Human Ephrin-A3 is a cell-surface ligand for Eph receptors, and its receptor-binding domain was the target here. The site combined several β-strands with neighbouring loops, and was rich in aromatic side chains.

The target sequence was: GNRHAVYWNSSNQHLRREGYTVQVNVNDYLDIYCPHYNSSGVGPGAGPGPGGGAEQYVLYMVSRNGYRTCNASQGFKRWECNRPHAPHSPIKFSEKFQRYSAFSLGYEFHAGHEYYYISTPTHNLHWKCLRMKVFVCCAS

The starting binder, an antibody Fv, was: VH: QVQLVQSGAEVKKPGASVKVSCKASGYDFLAYTMHWVRQAPGQGLEWMGYIEPLIEKAKYNEKFKGKATMTSDTSASTAYMELSSLRSDDTAVYYCARRNLSSGALDYWGQGTTVTVSS VL: DIVMTQSPSTLSASVGDRVTITCKASQSIKKKLAWYQQKPGKAPKLLISDASKLQSGVPSRFSGSGSGTEFTLTISSLQPDDFATYFCQQSESDPLTFGQGTKLEIK

The two are predicted to dock like this:
């Protein structure tokens, strides 16, 4: 399957607006890149040095209403983006849009349906809701 | 510890309806589909469909479309199946079962709810 | 719909025997086959998933094999507790379908 990528940070204007949708086919991958900052301070929320306002998030799969209201209690935790200074590269989480996961902790995705992701910041509760829809194509 | 607890036995007259509940505990209710399987007296197992609680969408075996309605209440971690316009051949034990995310097998089952339809 | 056919319908055996139950699918289901044990008045219990993967807590005398269209469940040394009805079930495509069952009677 094809691979899709999303950089999960406040600089990604798509995530800051309701309606952003990634369309995938069954068995495609979506790579979600966590916020990442190097010693030169490149990245969202970077200050004069490392750790100056670094973004960290917990990502959830949620119901449609949880997505609309940015309410994580209407879903379950998928991933934690808690290593913004990981050596070399951002922490990456991959979803494979298949019905049966290779791992027992995967989700059973069904073709023709839309799925919703939000995040909550681990620090600084003033962040706007970052949110995304994924539409899994194609039903037969 | 995963546990599925179903509502108690029901006796109904033809033409009535019944709503069976299946309360889940010990796992993340929103992360799994909940399936319904029926077993008529002395018969084998027959898959009826499932509810996907996260998106509140059901999928039915064609045989049971119009007969069964599958729903869920996420705040109660409970799945429901309603059977309408009951007939005597709807007499069966009805099970809820959770589908394993990798194998697709039904790895945990409720104790079953006996529905008896008699005049 | 994928039709699952079990054989035999009834099997009589003694404690200690090796028994084999077969399940045939009307089309390839790869390895998406599960085996269940059901005792009278009880819910089915998953024994084996993915044709051969033993469920936690299931005794090692149970084993499964096969792929594609033909599958077997084997009990290597039958115990009194194994008296039950056994069902196979495919999970490759909806609707999920079960075999008609095999009643194992212990003499």
């Amino acid at each position: 399957g094809n691979r899709h990528a999303v950089y999960w940070n406040s600089s990604n204007q798509h995530l800051r607006r309701e309606g952003y949708t990634v369309q995938v086919n069954v068995n495609d991958y979506l790579d979600i890149y966590c916020p990442h900052y190097n010693s030169s301070g490149v990245g969202p929320g970077a200050g004069p040095g490392p750790g100056g306002g670094a973004e960290q998030y917990v990502l959830y799969m949620v119901s449609r209403n949880g997505y609309r209201t940015c309410n994580a209690s209407q879903g379950f935790k998928r991933w934690e983006c808690n290593r913004p200074h990981a050596p070399h590269s951002p922490i990456k989480f991959s979803e494979k849009f298949q019905r049966y996961s290779a791992f027992s902790l995967g989700y059973e995705f069904h073709a023709g349906h839309e799925y919703y992701y939000i995040s909550t910041p681990t620090h600084n509760l003033h962040w706007k809701c970052l949110r995304m829809k994924v539409f899994v194509c194609c039903a037969s | 510890q995963v546990q599925l607890v179903q509502s108690g036995a029901e006796v109904k007259k033809p033409g009535a309806s019944v709503k069976v509940s299946c309360k889940a505990s010990g796992y993340d209710f929103l992360a799994y589909t909940m399936h319904w399987v029926r077993q008529a007296p002395g018969q084998g197992l027959e898959w009826m469909g499932y509810i996907e609680p996260l998106i509140e969408k059901a999928k039915y075996n064609e045989k049971f479309k119009g007969k069964a309605t599958m729903t869920s209440d996420t705040s109660a971690s409970t799945a429901y199946m309603e059977l309408s316009s009951l007939r005597s051949d709807d007499t069966a034990v009805y099970y809820c079962a959770r589908r394993n995310l990798s194998s697709g097998a039904l790895d945990y089952w409720g104790q079953g709810t006996t529905v008896t339809v008699s005049s | 719909d994928i039709v699952m056919t079990q054989s035999p319908s009834t099997l009589s055996a003694s404690v200690g025997d090796r028994v084999t139950i077969t399940c045939k699918a009307s089309q390839s289901i790869k390895k998406k086959l599960a085996w269940y044990q059901q005792k009278p008045g009880k819910a089915p219990k998953l024994l084996i998933s993915d044709a051969s993967k033993l469920q936690s807590g299931v005794p090692s005398r149970f084993s499964g094999s096969g792929s594609g269209t033909e599958f077997t469940l084997t009990i290597s040394s039958l115990q009194p507790d194994d008296f039950a009805t056994y069902f196979c079930q495919q999970s490759e495509s909806d609707p999920l379908t079960f075999g008609q069952g095999t009643k194992l009677e212990i003499k």

All structures and binding effects described here were predicted by computation, not measured in a laboratory. Numbering runs sequentially along each chain and follows no antibody scheme. Binder residues carry the label VH or VL, and unlabelled residues belong to the target. Each candidate was made from the template, meaning the best design so far.

## Candidate 1: VH 30 and 33

With VH Leu30 to Trp and VH Thr33 to Arg, predicted affinity stayed about level with the template. The tryptophan extended packing from Gly75 to Ser63, Gln74 and Phe76, while the arginine formed a salt bridge with Glu108 and a hydrogen bond to His110. However, the pose shifted and VH Glu52 lost its bond to Tyr115, so gains and losses may have cancelled.

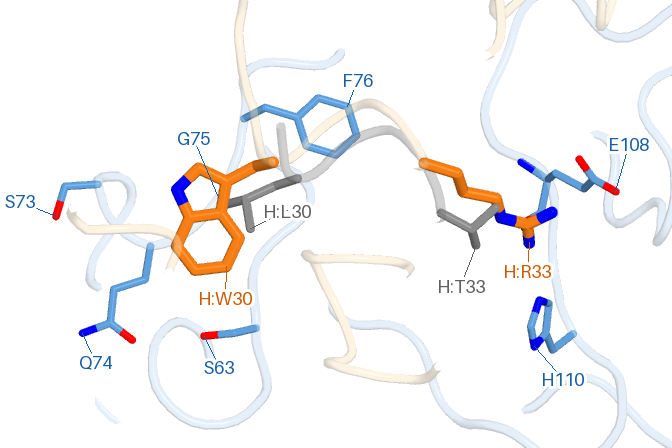
VH Leu30 to Trp and VH Thr33 to Arg near Phe76, Glu108 and His110, with old side chains gray, new ones orange and target residues blue. In every panel, a dashed line is a polar contact in that particular model; the discussion ignores those that don't recur across predictions.

## Candidate 2: VH 31 and 54

When VH Ala31 to Trp and VH Leu54 to Tyr were put into the binder, predicted affinity fell sharply. The alanine had rested on Phe76, and the leucine against Met61, Val62, Phe76 and Tyr107. The mutant could not be placed reliably. Crowding around Phe76 was plausible, but neither mutation could be blamed individually.

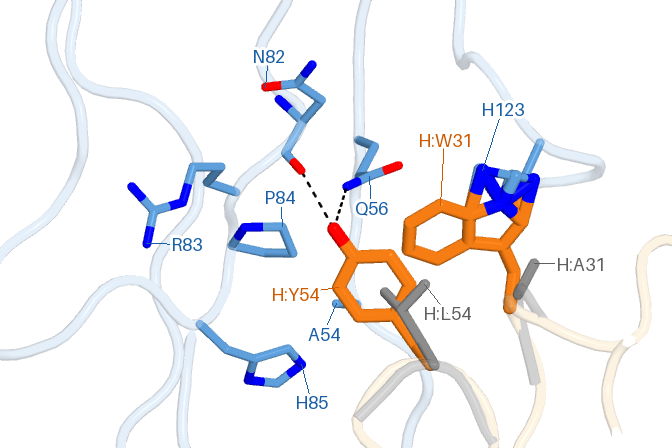
VH Ala31 to Trp and VH Leu54 to Tyr, with the old binder overlaid on the new pose near Asn82, Arg83 and His85.

## Candidate 3: VH 33 and 54

With VH Thr33 to Ser and VH Leu54 to Met, the binder's modelled hold loosened greatly. The threonine had hydrogen-bonded to Glu108, and the leucine had occupied the hydrophobic patch around Met61. Both mutations looked conservative, yet no dependable pose emerged to explain the loss.

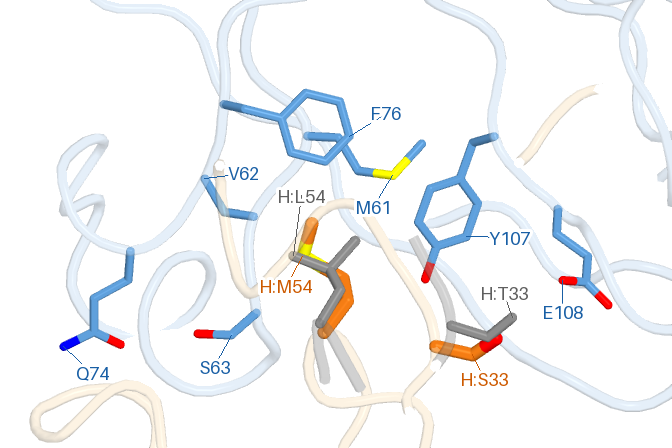
VH Thr33 to Ser and VH Leu54 to Met, with Met61, Phe76, Tyr107 and Glu108.

## Candidate 4: VH 52 and 101

Together, VH Glu52 to Ile and VH Leu101 to Thr decreased computed affinity. The glutamate had hydrogen-bonded to Tyr107 and Tyr115, whereas isoleucine, with no polar group, merely leaned on His110. The threonine bonded to Gly106, but the earlier backbone link to Ser101 disappeared. Losing the tyrosine bonds was a likely cost, though this pair could not establish it.

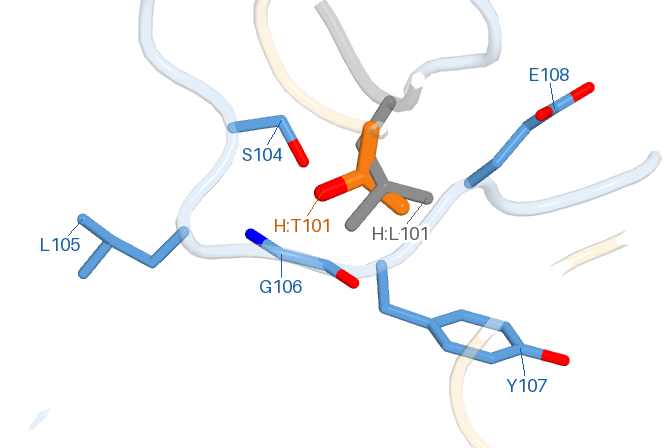
VH Leu101 to Thr beside Leu105, Gly106 and Tyr107.

## Candidate 5: VL 91

The binder carrying VL Ser91 to Phe roughly matched the template in predicted binding. The backbone hydrogen bond to Tyr100 survived, and the new ring packed against that tyrosine. The extra contact brought no clear benefit, so serine stayed.

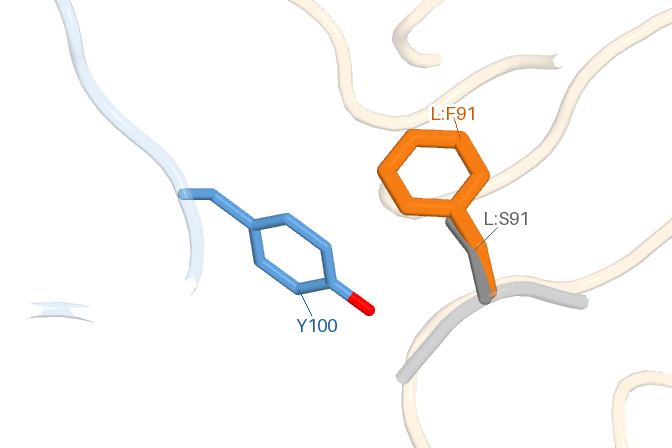
VL Ser91 to Phe beside Tyr100.

## Candidate 6: VH 99

The VH Arg99 to Gln variant's predicted grip was slightly looser than before. Glutamine kept the hydrogen bond and packing with Tyr100. It gave up a salt bridge to Glu108 but also escaped the like charge of the target's own Arg99, a trade that may explain why the effect was small.

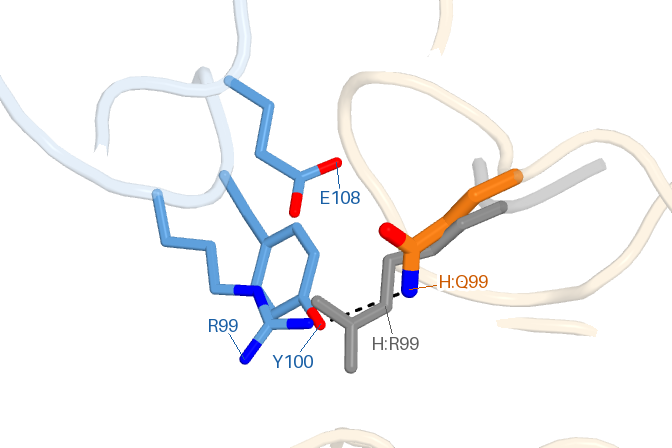
VH Arg99 to Gln among target Arg99, Tyr100 and Glu108.

## Candidate 7: VH 100 and 102

For VH Asn100 to Ser with VH Ser102 to Gly, expected affinity stayed near the template's. Both positions were marginal: the new serine just reached Glu108, and the glycine, like its predecessor, only skimmed the loop around Ser101. The template was retained.

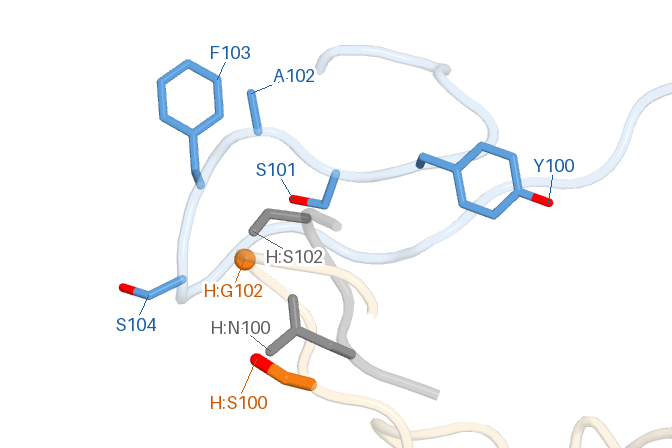
VH Asn100 to Ser and VH Ser102 to Gly along the target loop from Tyr100 to Ser104.

## Candidate 8: VH 104

When VH Gly104 to Phe was introduced, computed affinity fell. Glycine had hardly reached Tyr100, while phenylalanine packed on both Tyr100 and Ser101. Meanwhile VH Arg99 lost its contacts with Tyr100, and VH Thr33 its bond to Glu108. The bulky ring probably disturbed a better arrangement than it created.

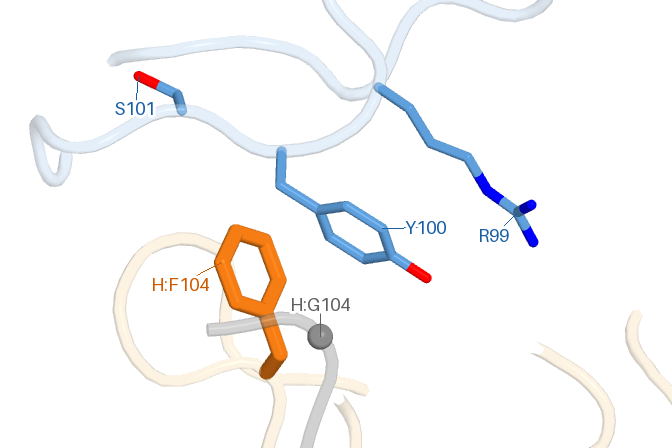
VH Gly104 to Phe beside Tyr100 and Ser101.

## Candidate 9: VH 101

With VH Leu101 to Thr alone, the predicted hold tightened, and this became the template. Threonine preserved the backbone-to-backbone bond with Ser101, and also packed on Gly106 and hydrogen-bonded to its backbone. A small polar side chain plausibly suited this exposed main chain better than leucine. Elsewhere, VH Glu52 gained a bond to His110 and VH Thr33 lost its bond to Glu108. The result pointed to VH Glu52 to Ile as the liability in candidate 4.

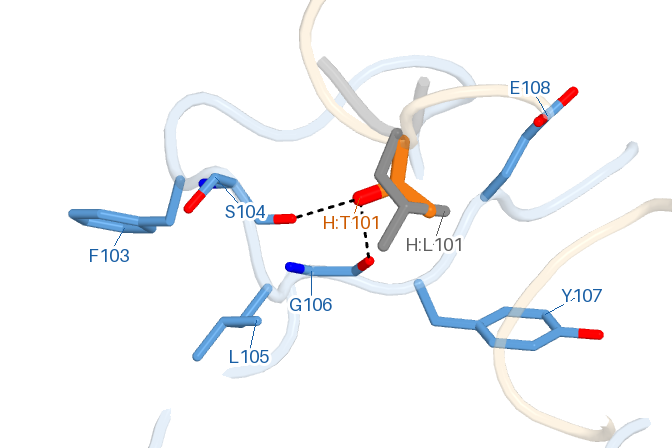
VH Leu101 to Thr beside Ser104, Gly106 and Glu108.

## Candidate 10: VH 28, 31, 52 and 102

Within VH, Asp28 to Asn, Ala31 to Arg, Glu52 to Ile and Ser102 to Lys together decreased predicted affinity. The asparagine and arginine reached the backbones of Gly75 and Gly106, respectively, although the arginine also approached positively charged Arg78. The lysine lost serine's bond to Ser101, and the isoleucine surrendered the bonds to Tyr107, His110 and Tyr115. Removing the glutamate was again a likely contributor.

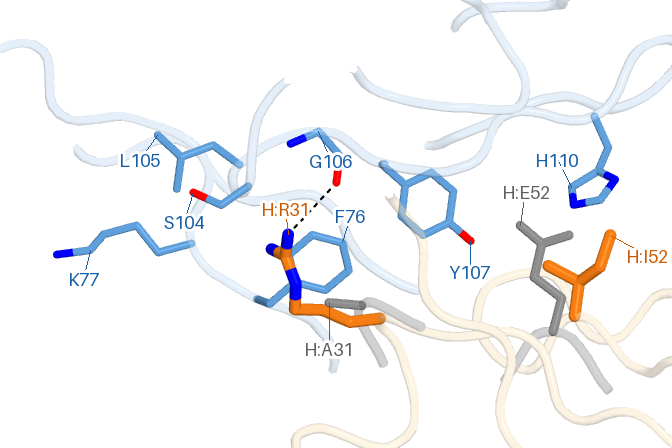
VH Ala31 to Arg and VH Glu52 to Ile, with Phe76, Gly106, Tyr107 and His110.

## Candidate 11: VH 31, 100 and 103, VL 32

The binder carrying VH Ala31 to Arg, VH Asn100 to Ser, VH Ser103 to Asn and VL Lys32 to Arg slightly outperformed the template in predicted binding, and all four were carried forward. VH Arg31 still packed on Phe76, but also lay against Leu105 and hydrogen-bonded to the backbones of Ser104, Leu105 and Gly106. Arginine's length and hydrogen-bond donors suit such a stretch of carbonyls. The other mutations changed contacts little, making VH Arg31 the likeliest contributor, though it was not tested alone.

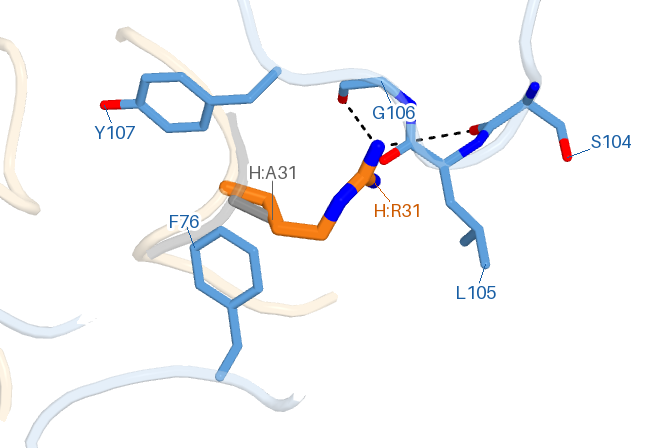
VH Ala31 to Arg with Phe76, Ser104, Leu105 and Gly106.

## Candidate 12: VH 57, VL 95

After VH Lys57 to Val and VL Pro95 to Asp, the modelled grip was slightly tighter, and both entered the template. Valine packed on His113 as lysine had, and VL position 95 made no lasting contact in either form. Nearby, the backbones of VL Ser91 and VL Glu92 gained bonds to target Arg99, although VL Asp94 neared the like charge of Glu108. Replacing proline may have let this loop resettle.

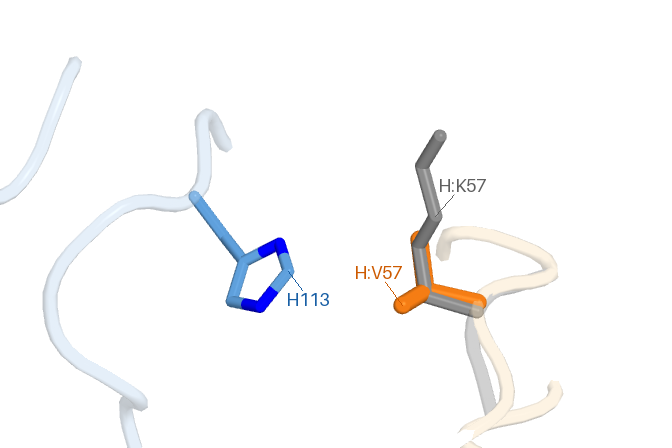
VH Lys57 to Val beside His113.

## Candidate 13: VH 103, VL 93

With VH Asn103 to Lys and VL Ser93 to Tyr, predicted affinity stayed about level. The lysine lost a faint contact with Tyr100, and the tyrosine only brushed target Arg99, as serine had. Neither peripheral mutation was kept.

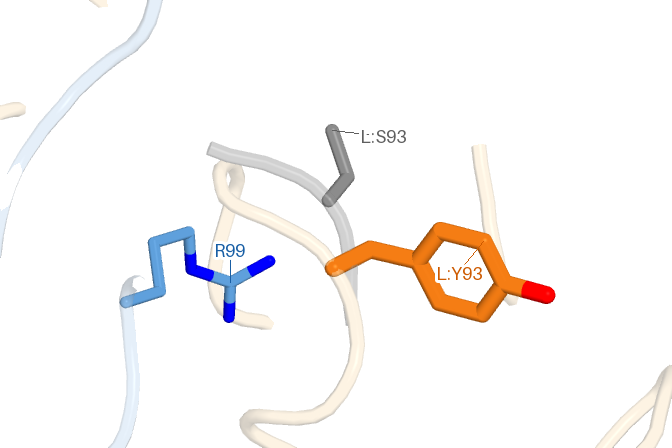
VL Ser93 to Tyr beside target Arg99.

## Candidate 14: VH 99

When VH Arg99 to Leu was put in, computed affinity held, and the template stood. Leucine lost the Tyr100 hydrogen bond and Glu108 salt bridge, but the repulsion from target Arg99 vanished and VH Thr33 regained its bond to Glu108. The salt bridge therefore appeared dispensable.

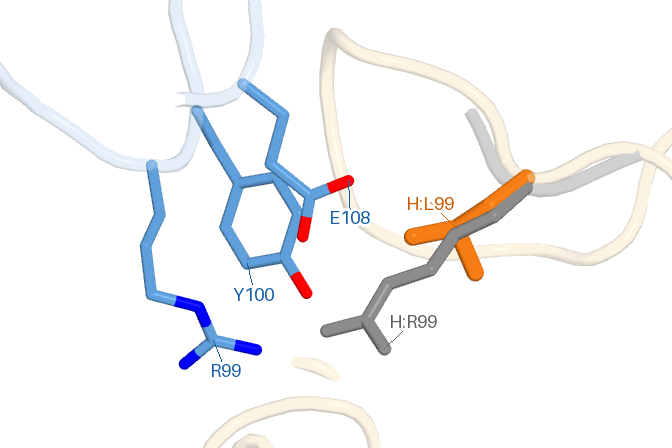
VH Arg99 to Leu among target Arg99, Tyr100 and Glu108.

## Candidate 15: VH 54

With VH Leu54 to Ile, the predicted hold was essentially unchanged. Isoleucine covered the same Met61, Val62, Phe76 and Tyr107, suggesting that this patch accepted either branched hydrophobic side chain. Leucine remained.

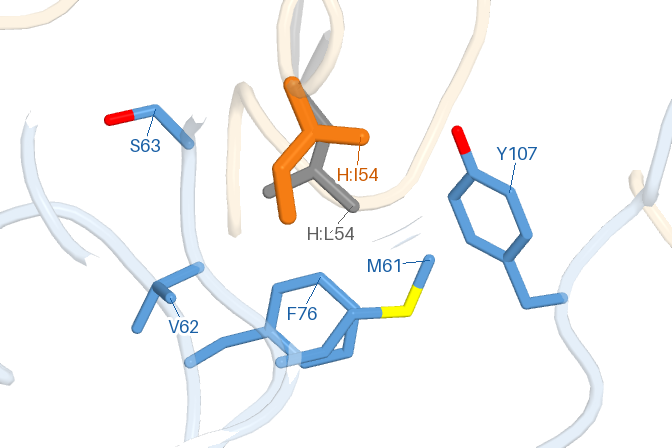
VH Leu54 to Ile with Met61, Val62, Phe76 and Tyr107.

## Candidate 16: VH 30

The VH Leu30 to Tyr mutation did not appreciably alter expected affinity and was set aside. Packing moved from Gly75 and Phe76 to Gln74 and Gly75. As with the earlier tryptophan, this edge seemed to tolerate a ring without rewarding it.

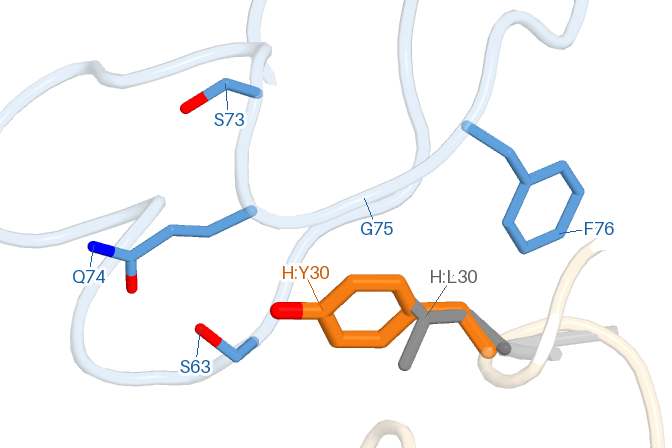
VH Leu30 to Tyr beside Gln74, Gly75 and Phe76.

## Candidate 17: VH 101

The binder carrying VH Thr101 to Asn about matched the template in computed binding, so threonine stayed. In this template, threonine showed only the backbone bond to Ser101. Asparagine kept that and restored the Gly106 contacts without benefit, suggesting that small size and polarity mattered more than those particular contacts.

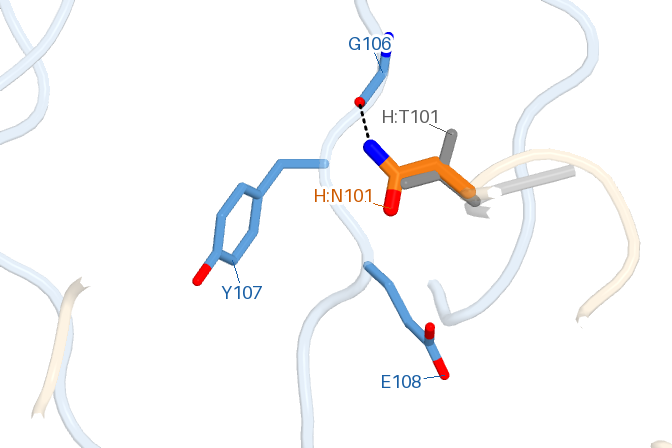
VH Thr101 to Asn beside Gly106, Tyr107 and Glu108.

## Candidate 18: VH 52, 57 and 99, VL 94

With VH Glu52 to Ile, VH Val57 to Leu, VH Arg99 to His and VL Asp94 to Gln, the predicted grip was looser. The leucine still met His113, the histidine bonded to Tyr100 and Glu108, and the glutamine kept a bond to His110. The isoleucine, however, forfeited the bonds to Tyr107, His110 and Tyr115, and VH Tyr50 let go of His110. Damage to this polar network was the most plausible cause.

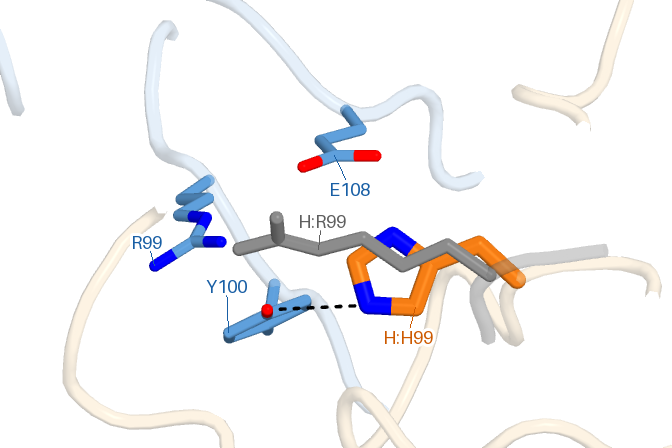
VH Arg99 to His among target Arg99, Tyr100 and Glu108.

## Candidate 19: VH 28, 57 and 99, VL 32

For VH Asp28 to Asn, VH Val57 to Ser, VH Arg99 to Ser and VL Arg32 to Lys, predicted affinity stayed about level, and none was adopted. The asparagine only grazed Gly75 and Phe76, VH Ser57 eased off His113, and the lysine maintained packing on Tyr100. VH Ser99 lost the Tyr100 bond and replaced the Glu108 salt bridge with a hydrogen bond, again suggesting a tolerant position.

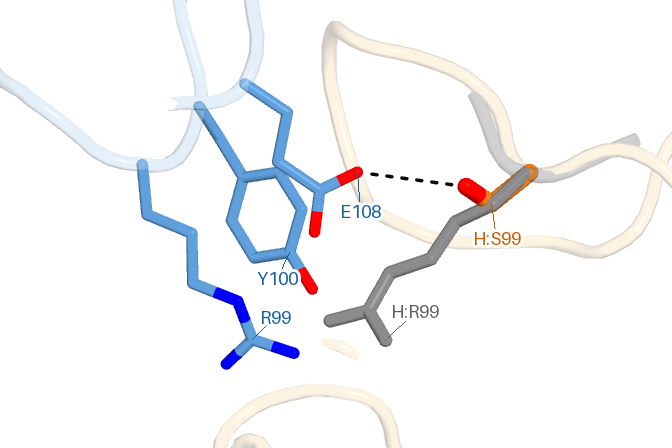
VH Arg99 to Ser among target Arg99, Tyr100 and Glu108.

## The final design

The best design overall was candidate 12: VH: QVQLVQSGAEVKKPGASVKVSCKASGYDFLRYTMHWVRQAPGQGLEWMGYIEPLIEVAKYNEKFKGKATMTSDTSASTAYMELSSLRSDDTAVYYCARRSTSNGALDYWGQGTTVTVSS VL: DIVMTQSPSTLSASVGDRVTITCKASQSIKKRLAWYQQKPGKAPKLLISDASKLQSGVPSRFSGSGSGTEFTLTISSLQPDDFATYFCQQSESDDLTFGQGTKLEIK

It carried VH Ala31 to Arg, VH Lys57 to Val, VH Asn100 to Ser, VH Leu101 to Thr, VH Ser103 to Asn, VL Lys32 to Arg and VL Pro95 to Asp. Its predicted binding was far better than the starting binder's, and its interface was modelled with confidence.

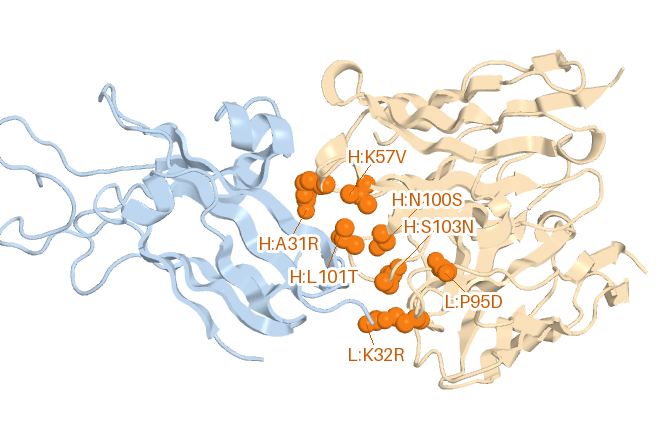
The final complex, with the target pale blue, the binder pale orange and side chains that differ from the start as orange spheres.

## What this target wants

The predictions favored a hydrophobic anchor beside a polar network. Leucine or isoleucine at VH 54 covered Met61, Val62, Phe76 and Tyr107, while glutamate at VH 52 hydrogen-bonded to Tyr107, His110 and Tyr115. VH Tyr50 and VH Ile55 contacted the same region but were never varied.

Along the target loop from Ser101 to Gly106, they favored a small polar residue at VH 101 and, less certainly, arginine at VH 31. Lysine or arginine at VL 32 packed on Tyr100, and the backbone of VL 91 and 92 engaged target Arg99. VH 30 and VH 99 accepted varied side chains.

The predictions argued against isoleucine at VH 52, which appeared only in poorer candidates, and against a bulky ring at VH 104. The largest predicted losses came with tyrosine or methionine at VH 54, although their partners, VH Trp31 and VH Ser33, may have been responsible. Adding aromatic bulk never improved predicted binding, even where it enlarged the contact.